# Mutations in an antibody Fv against a putative bacterial transcriptional regulator

The target is a putative transcriptional regulator from bacteria: MNIEKIRKRYIPMSETMFYILFSLQEERHGYAIMQYVRKLTKERIILGAGTIYQSLGKLESDGLIIHVKEIDRKKIYAITDTGEQILLEEAQRIKEIYHIVEGLL

The starting Fv, numbered sequentially along each chain, is: VH: EVQLVESGGGLVQPGGSLRLSCATSGYISSNRYIHWVRQAPGKGLEWVASIYLYNDATNYNQRFKGRFTISLDKSKRTAYLQMNSLRAEDTAVYYCASTRLSIFDYWGQGTLVTVSS VL: DIQMTQSPSSLSASVGDRVTITCRASQSVYDGRINYLHWYQQKPGKAPKVLISYASNLQSGVPSRFSGSGSGTDFTLTISSLQPEDFATYYCQHSIGYPWTFGQGTKVEIK

Co-folded model of the target and the binder:
Amino acid sequence: MNIEKIRKRYIPMSETMFYILFSLQEERHGYAIMQYVRKLTKERIILGAGTIYQSLGKLESDGLIIHVKEIDRKKIYAITDTGEQILLEEAQRIKEIYHIVEGLL
Amino acid sequence: EVQLVESGGGLVQPGGSLRLSCATSGYISSNRYIHWVRQAPGKGLEWVASIYLYNDATNYNQRFKGRFTISLDKSKRTAYLQMNSLRAEDTAVYYCASTRLSIFDYWGQGTLVTVSS
Amino acid sequence: DIQMTQSPSSLSASVGDRVTITCRASQSVYDGRINYLHWYQQKPGKAPKVLISYASNLQSGVPSRFSGSGSGTDFTLTISSLQPEDFATYYCQHSIGYPWTFGQGTKVEIK
Repeated sequence: MNIEKIRKRYIPMSETMFYILFSLQEERHGYAIMQYVRKLTKERIILGAGTIYQSLGKLESDGLIIHVKEIDRKKIYAITDTGEQILLEEAQRIKEIYHIVEGLL
Repeated sequence: EVQLVESGGGLVQPGGSLRLSCATSGYISSNRYIHWVRQAPGKGLEWVASIYLYNDATNYNQRFKGRFTISLDKSKRTAYLQMNSLRAEDTAVYYCASTRLSIFDYWGQGTLVTVSS
Repeated sequence: DIQMTQSPSSLSASVGDRVTITCRASQSVYDGRINYLHWYQQKPGKAPKVLISYASNLQSGVPSRFSGSGSGTDFTLTISSLQPEDFATYYCQHSIGYPWTFGQGTKVEIK
């Protein structure tokens, strides 16, 4: 899949997908993703196993993450170069929105 | 905790060959690239090559016309730069560096290569 | 290849001065979404250290007196109040496509 199709599919990114992809800047298995996002968002976002499984499947199928190894039958994932590019572009979009709304706050 | 340590620099005659090593320690994610970047005495920085740690995909600065080859030995956690047909203008400090999102965030100390008769 | 030209090549300034360094790319480093332009500081005998990524994003641990601006082909690094520890050479670098290239550097000396 070319980068333009990936951009259209993932930008703007859902909040759930954003935090899953963001957490995979480090190698993690599914449960570790839930724990990391829960802590990062101070309990605002608690991801269910089904949501994580479906999201990992989609991200891997589209080449934004890879399965790097398996430990104790847990698949370990990490973000790819493509996934980092999309994360960068979404982060830039959010930064621009932040600067626009900063005057309201 | 990530450290990059270059070795293998030294004095070599024109036309000679030299292999540089970049040993990595600490955790480094497979979604990173290792690069070689050089700096001639009193000059600026020049990008040489990169290798993707996950799949060994390589990119080269074509200025070197295939004389330099980057490679990876994952079992030794070491990247290499094989330099052939060396010329006086290849004299430089050679850094290995790591990137995330195209940003050089980890660098080694550099190793000096001197090409002289 | 994209050539990166910095100005000035060197400068001398006093502690507290505002310092401005410019970087011009021979072709745009903006792809319609991202400016692929980064700034590095290099002190003598040391490897470079990233200051600013993607034109304007201040890196963690970098003092707020550093800022970056610009888009397309013209970029600026600003030090709002020069400090003695800012004596170094500064480089811009693009990553929009291979080969990646650096500017020739700007040496900043404190008077």

All structures and binding changes are computational predictions rather than measurements.

## Trial 1: heavy S29G; light D31S, I34Y, Y36F

With heavy S to G at position 29, and light D to S at 31, I to Y at 34 and Y to F at 36, the binder is predicted to underperform the starting design, which remains the reference. Light I34 originally packs against target L88, E89 and Q92, and light Y36 hydrogen bonds to target Q85. Phenylalanine cannot make that bond, but without a reliable pose the cause is unresolved.

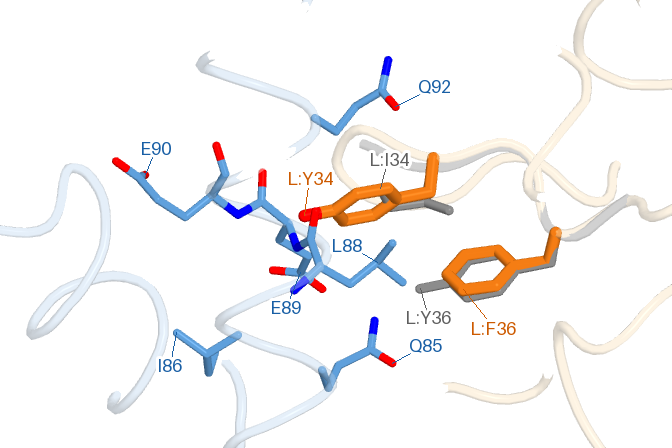
Light I to Y at 34 and Y to F at 36 are overlaid on the reference pose near target Q85, L88, E89 and Q92, with old side chains gray, new ones orange and target residues blue. Only one of the repeated predictions is pictured each time, with dashes for its possible hydrogen bonds; a bond that most other predictions lack is treated as absent in the text.

## Trial 2: light S56W

Carrying light S to W at position 56, the Fv is expected to bind much like the reference. Serine grazes target K95, whereas tryptophan lies against target Q92, K95 and H99. The wider contact brings no evident benefit and is not retained.

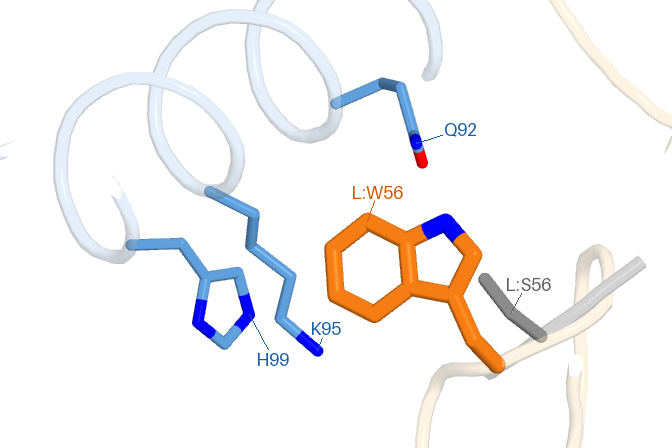
Light S to W at 56 is shown with target Q92, K95 and H99.

## Trial 3: heavy Y54V, L101R; light R33L, Y36R

Should heavy Y to V at position 54 and L to R at 101 accompany light R to L at 33 and Y to R at 36, predicted recognition deteriorates sharply. The original residues touch target I66, E84, R7, E89 and Q85. The variant cannot be placed confidently, so no single loss can be blamed, and the reference stands.

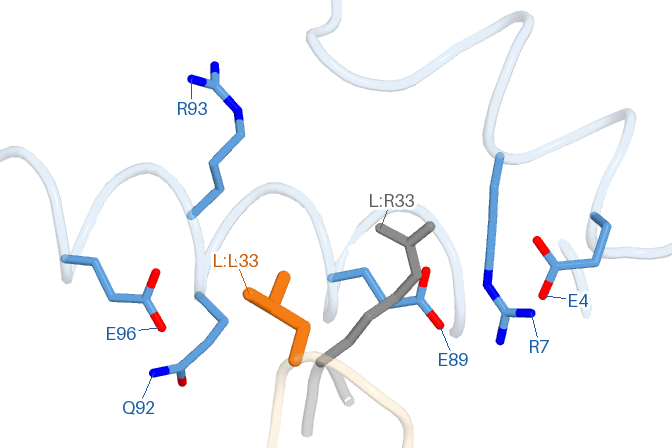
Light R to L at 33 is overlaid on the reference pose near target R7, E89 and E96.

## Trial 4: light Y54R

The sequence containing light Y to R at position 54 binds more loosely in the model and is dropped. Both residues pack against target L88, but an aromatic ring probably suits leucine better than a charged side chain does. Heavy R100 also trades its salt bridge with target E26 for a hydrogen bond to target Q25.

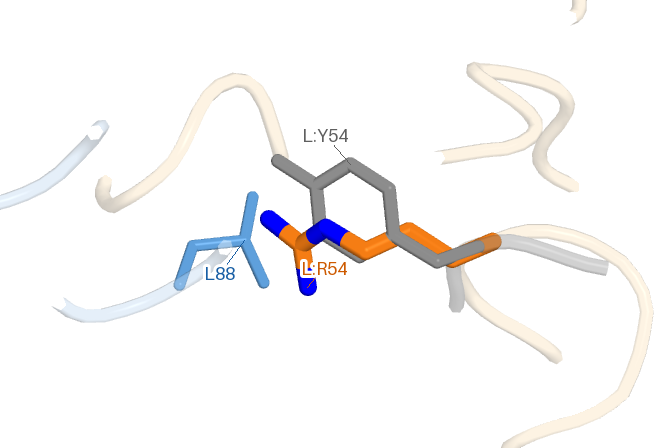
Light Y to R at 54 is shown with target L88.

## Trial 5: light S56T

Light S to T at position 56 appears to have little effect on predicted binding. A glancing contact with target K95 becomes a hydrogen bond, while heavy R100 loses its salt bridge to target E26. Like tryptophan, threonine adds local contact without advantage, and serine stays.

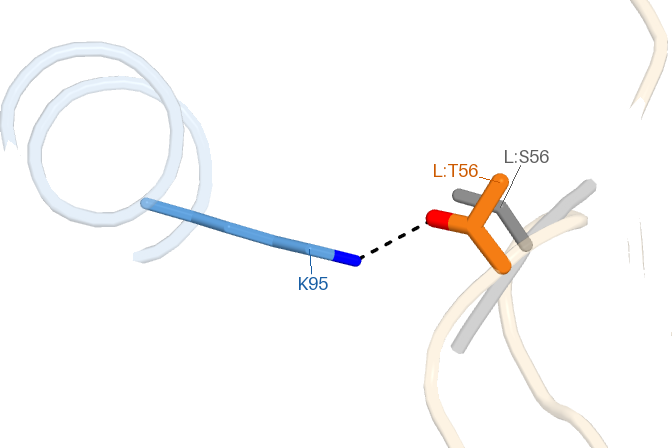
Light S to T at 56 is shown with target K95.

## Trial 6: heavy Y27F

With heavy Y to F at position 27, the binder roughly matches the reference in computed binding. Without the hydroxyl, the ring neither hydrogen bonds to nor packs against target E27. New contacts from heavy I28 to target E26 and heavy N31 to target T80 and D81 may compensate. Tyrosine is retained.

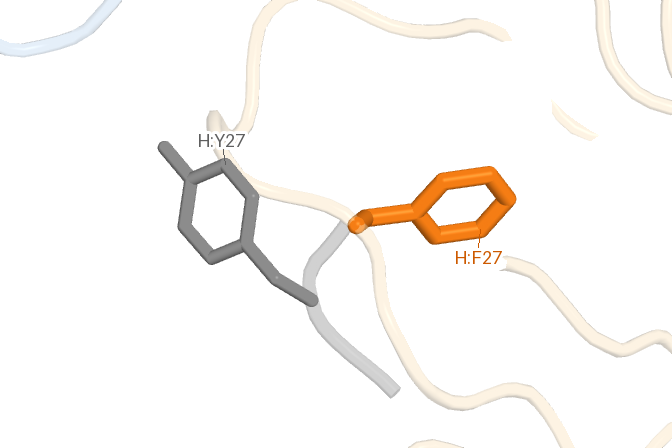
Heavy Y to F at 27 is shown with the reference overlaid on the new pose and no target residue close enough to draw.

## Trial 7: heavy Y27I, L101I

Carrying heavy Y to I at position 27 and L to I at 101, the Fv is predicted to bind about as well as the reference. Heavy I27 loses hold of target E27, while heavy I101 extends its packing from target E84 to Q85. These changes may offset each other, and neither is kept.

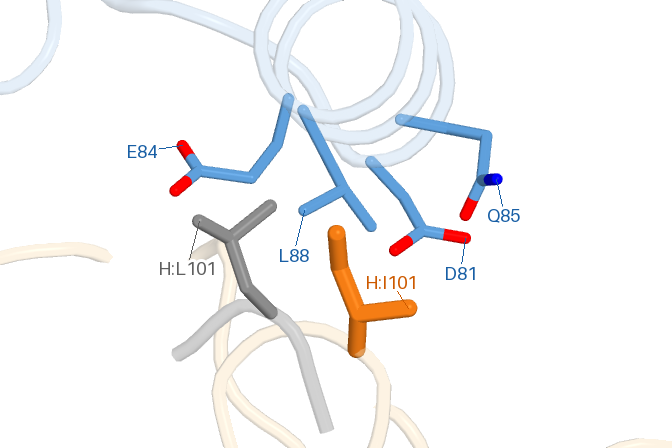
Heavy L to I at 101 is shown with target D81, E84, Q85 and L88.

## Trial 8: heavy R100H; light N57Y

Should heavy R to H at position 100 accompany light N to Y at 57, modelled recognition deteriorates greatly. The original residues form a salt bridge with target E26 and a hydrogen bond with target K95, respectively. Mostly neutral histidine is probably a poor substitute for arginine, but no dependable pose emerges and neither mutation is isolated. Both are discarded.

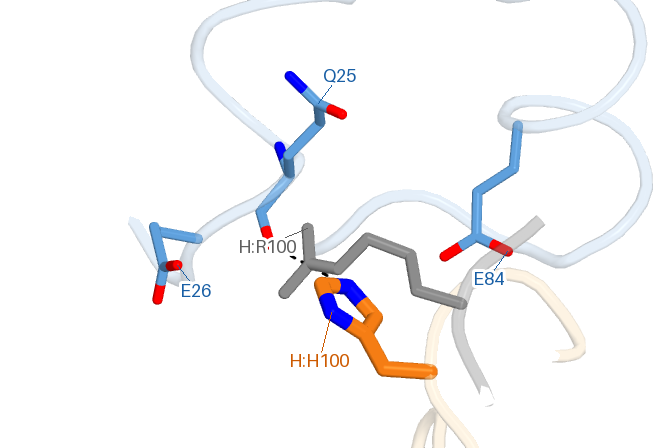
Heavy R to H at 100 is shown with target Q25, E26 and E84.

## Trial 9: heavy Y33R; light D31N

The sequence containing heavy Y to R at position 33 and light D to N at 31 is predicted to bind more tightly and becomes the reference. Heavy R33 replaces tyrosine's hydrogen bond and packing at target D81 with a salt bridge. Light N31 removes a negative charge beside target E89 and hydrogen bonds to it instead. Either mutation could improve complementarity with this acidic surface.

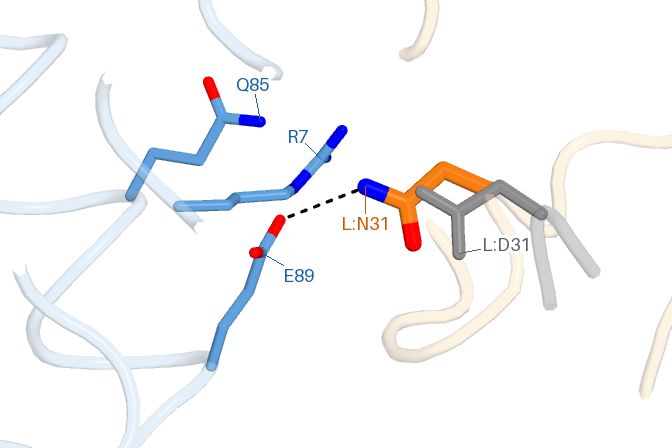
Light D to N at 31 is shown with target R7, Q85 and E89.

## Trial 10: heavy Y54K

Heavy Y to K at position 54 appears to impair predicted binding and is not kept. Lysine exchanges packing against target I66 for a hydrogen bond to the target I79 backbone. Heavy N31 loses its own bond to that backbone, and heavy Y27 and S29 lose theirs to target E27. The ring may therefore help seat the neighboring loop.

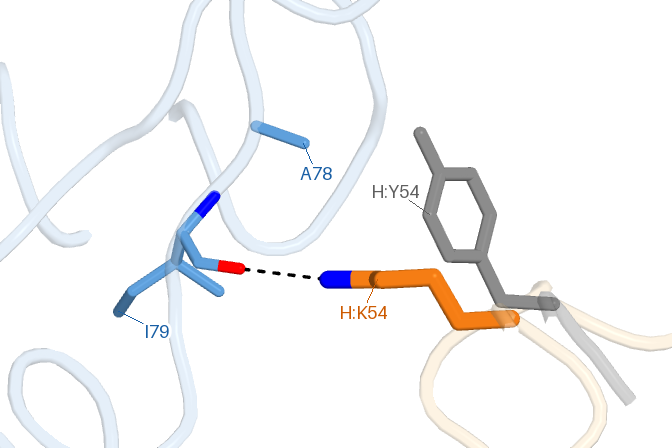
Heavy Y to K at 54 is shown near target A78 and I79, with the reference overlaid on the new pose.

## Trial 11: heavy L101F

With heavy L to F at position 101, the binder is predicted to outperform the reference and replaces it. Phenylalanine preserves leucine's packing and backbone hydrogen bond with target E84 and also reaches target Q25, L87 and L88. The larger ring probably fills this partly hydrophobic patch more completely.

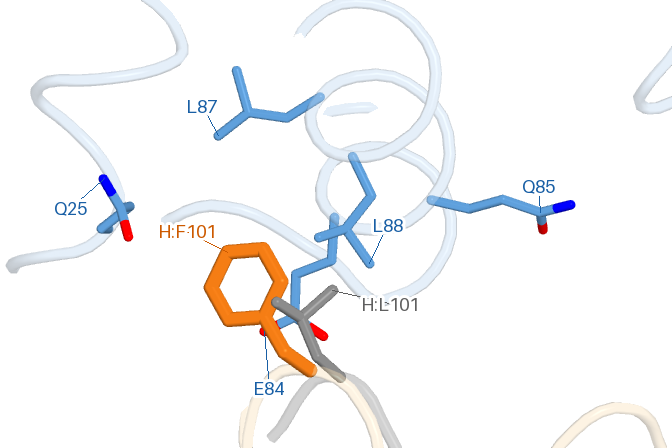
Heavy L to F at 101 is shown with target Q25, E84, L87 and L88.

## Trial 12: heavy S30I, F101S; light I34V, Y36D

Carrying heavy S to I at position 30 and F to S at 101, with light I to V at 34 and Y to D at 36, the Fv is expected to bind far more weakly. Heavy S101 keeps only the backbone bond to target E84, whereas heavy I30 packs against target V68 and light V34 retains isoleucine's partners. Losing the heavy F101 ring is a plausible cause, though light D36 also brings negative charge toward an acidic helix. The reference stands.

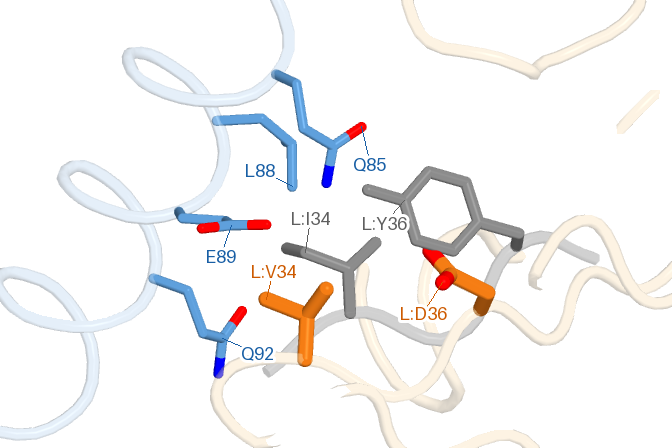
Light I to V at 34 and Y to D at 36 are shown with target Q85, L88, E89 and Q92.

## Trial 13: heavy N31V; light N31R, R33Q, N57V

Should heavy N to V at position 31 accompany light N to R at 31, R to Q at 33 and N to V at 57, predicted recognition deteriorates severely. The pose shifts, heavy V31 loses contact with target A78 and I79, and light R31 approaches the like-charged target R7. Light positions 31 and 33 also give up their bonds to target E89. Any of these changes may contribute, and none is kept.

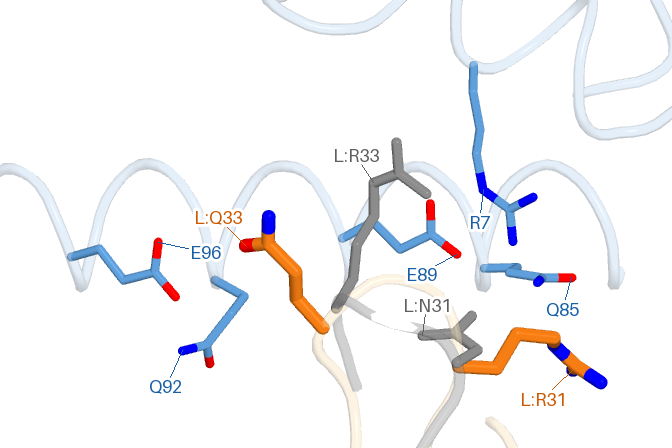
Light N to R at 31 and R to Q at 33 are shown with target R7, E89, Q92 and E96.

## Trial 14: heavy R33Y; light Y30L

The sequence containing heavy R to Y at position 33 and light Y to L at 30 binds with essentially unchanged computed tightness and is not adopted. The salt bridge to target D81 becomes a marginal contact, and light position 30 has no stable partner either way. The bridge thus seems dispensable, hinting that light N31 matters more in trial 9.

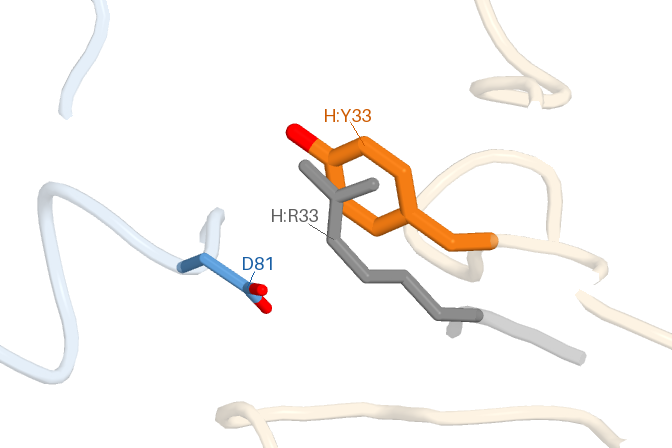
Heavy R to Y at 33 is shown with target D81.

## Trial 15: heavy S29P

Heavy S to P at position 29 appears to leave predicted binding unchanged, and the reference stands. Proline loses serine's hydrogen bond to target E27 but still rests against it, suggesting that this bond contributes little.

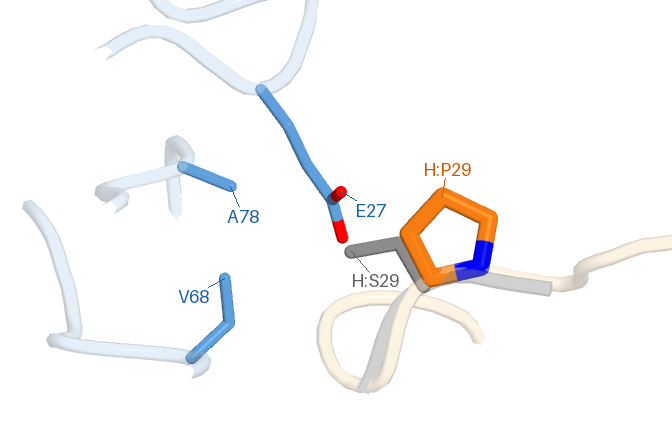
Heavy S to P at 29 is shown with target E27, V68 and A78.

## Trial 16: heavy Y52F; light R33L, I34Y, Y36H

With heavy Y to F at position 52, and light R to L at 33, I to Y at 34 and Y to H at 36, the binder falls far below the reference in predicted binding and is discarded. Light L33 cannot keep the salt bridge to target E89, and light Y34 may crowd target L88 and Q92. The other two positions originally only brush the target. Without a trustworthy pose, these explanations remain tentative.

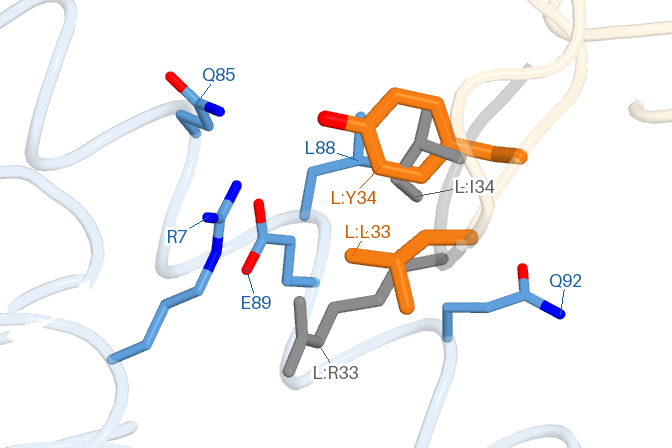
Light R to L at 33 and I to Y at 34 are shown with target R7, L88, E89 and Q92.

## Trial 17: heavy S29P, R33Y, D56G; light Y30L

Carrying heavy S to P at position 29, R to Y at 33 and D to G at 56, with light Y to L at 30, the Fv is expected to bind more strongly and becomes the reference. Heavy P29 keeps the packing against target E27, and heavy Y33 replaces the salt bridge to target D81 with packing and a hydrogen bond. Elsewhere, heavy S30 bonds to target E27 and heavy Y54 to the target H67 backbone. Light N31 switches from target E89 to R7, which no longer lies near the charge of light R33.

Only heavy G56 is previously untested, and like light L30 it makes no stable contact. It may act through loop flexibility or charge, but the gain could require the combination.

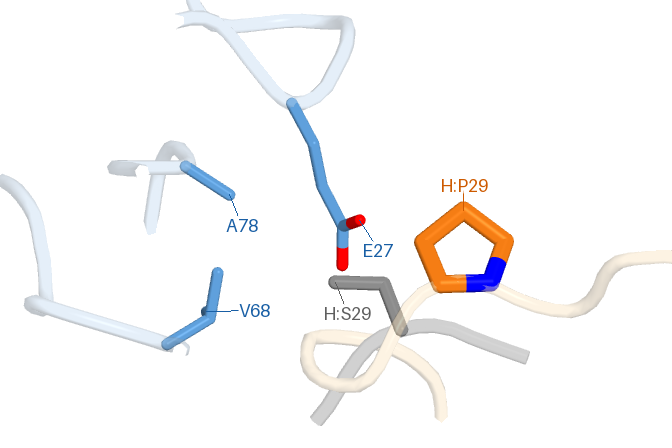
Heavy S to P at 29 is shown with target E27, V68 and A78.

## Trial 18: heavy S30D, Y54R, F101R; light Y54F

Should heavy S to D at position 30, Y to R at 54 and F to R at 101 accompany light Y to F at 54, modelled recognition deteriorates. In a shifted pose, heavy D30 sits near the like-charged target E27, while both position 54 residues keep their packing partners. Heavy R101 gains a salt bridge with target E84 but leaves target L87 and L88, probably an unfavorable exchange. The reference stands.

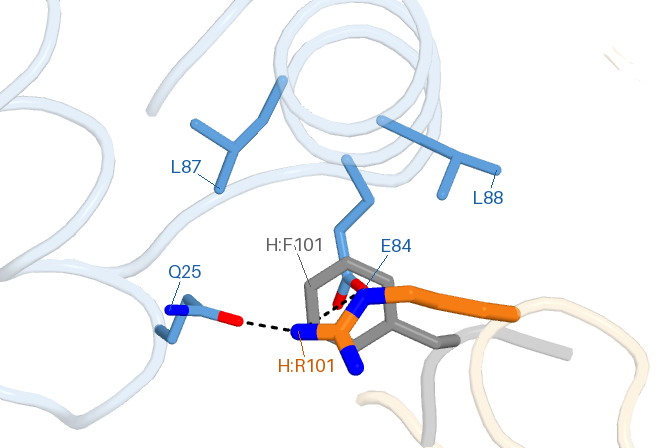
Heavy F to R at 101 is shown with target Q25, E84, L87 and L88.

## Final design and target preferences

The best design, from trial 17, is predicted to bind far better than the start: VH: EVQLVESGGGLVQPGGSLRLSCATSGYIPSNRYIHWVRQAPGKGLEWVASIYLYNGATNYNQRFKGRFTISLDKSKRTAYLQMNSLRAEDTAVYYCASTRFSIFDYWGQGTLVTVSS VL: DIQMTQSPSSLSASVGDRVTITCRASQSVLNGRINYLHWYQQKPGKAPKVLISYASNLQSGVPSRFSGSGSGTDFTLTISSLQPEDFATYYCQHSIGYPWTFGQGTKVEIK

It carries heavy P29, G56 and F101 and light L30 and N31.

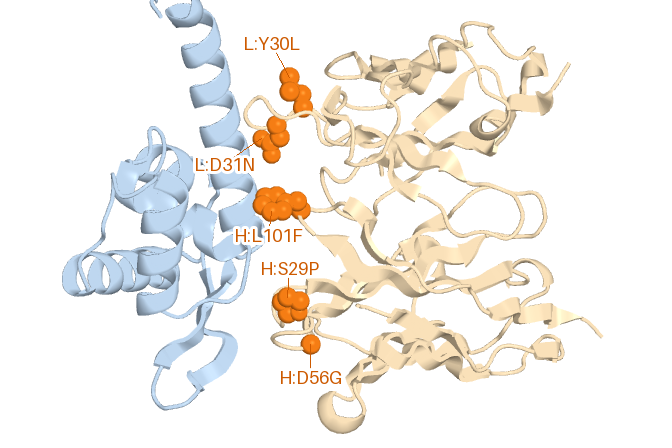
The final complex shows the target in pale blue, the binder in pale orange and side chains differing from the start as orange spheres.

The predictions favor hydrophobic packing surrounded by compatible polar groups. The clearest preference is for phenylalanine at heavy 101, against target L87 and L88. Tyrosine is favored at heavy 54 against target I66 and at light 54 against target L88, which the aliphatic light I34 also covers. Around these, heavy Y27 and S30 hydrogen bond to target E27, heavy N31 to the target I79 backbone and heavy Y33 to target D81. Heavy R100 and light R33 pair with target E26 and E96, respectively, while neutral light N31 seems suited to lying between target R7 and E89.

The predictions disfavor lysine at heavy 54 and arginine at light 54. Less certainly, because the evidence comes from combined mutations, they argue against small or charged residues at heavy 101, charge at light 31, loss of heavy R100, and replacing several of light R33, I34 and Y36 at once.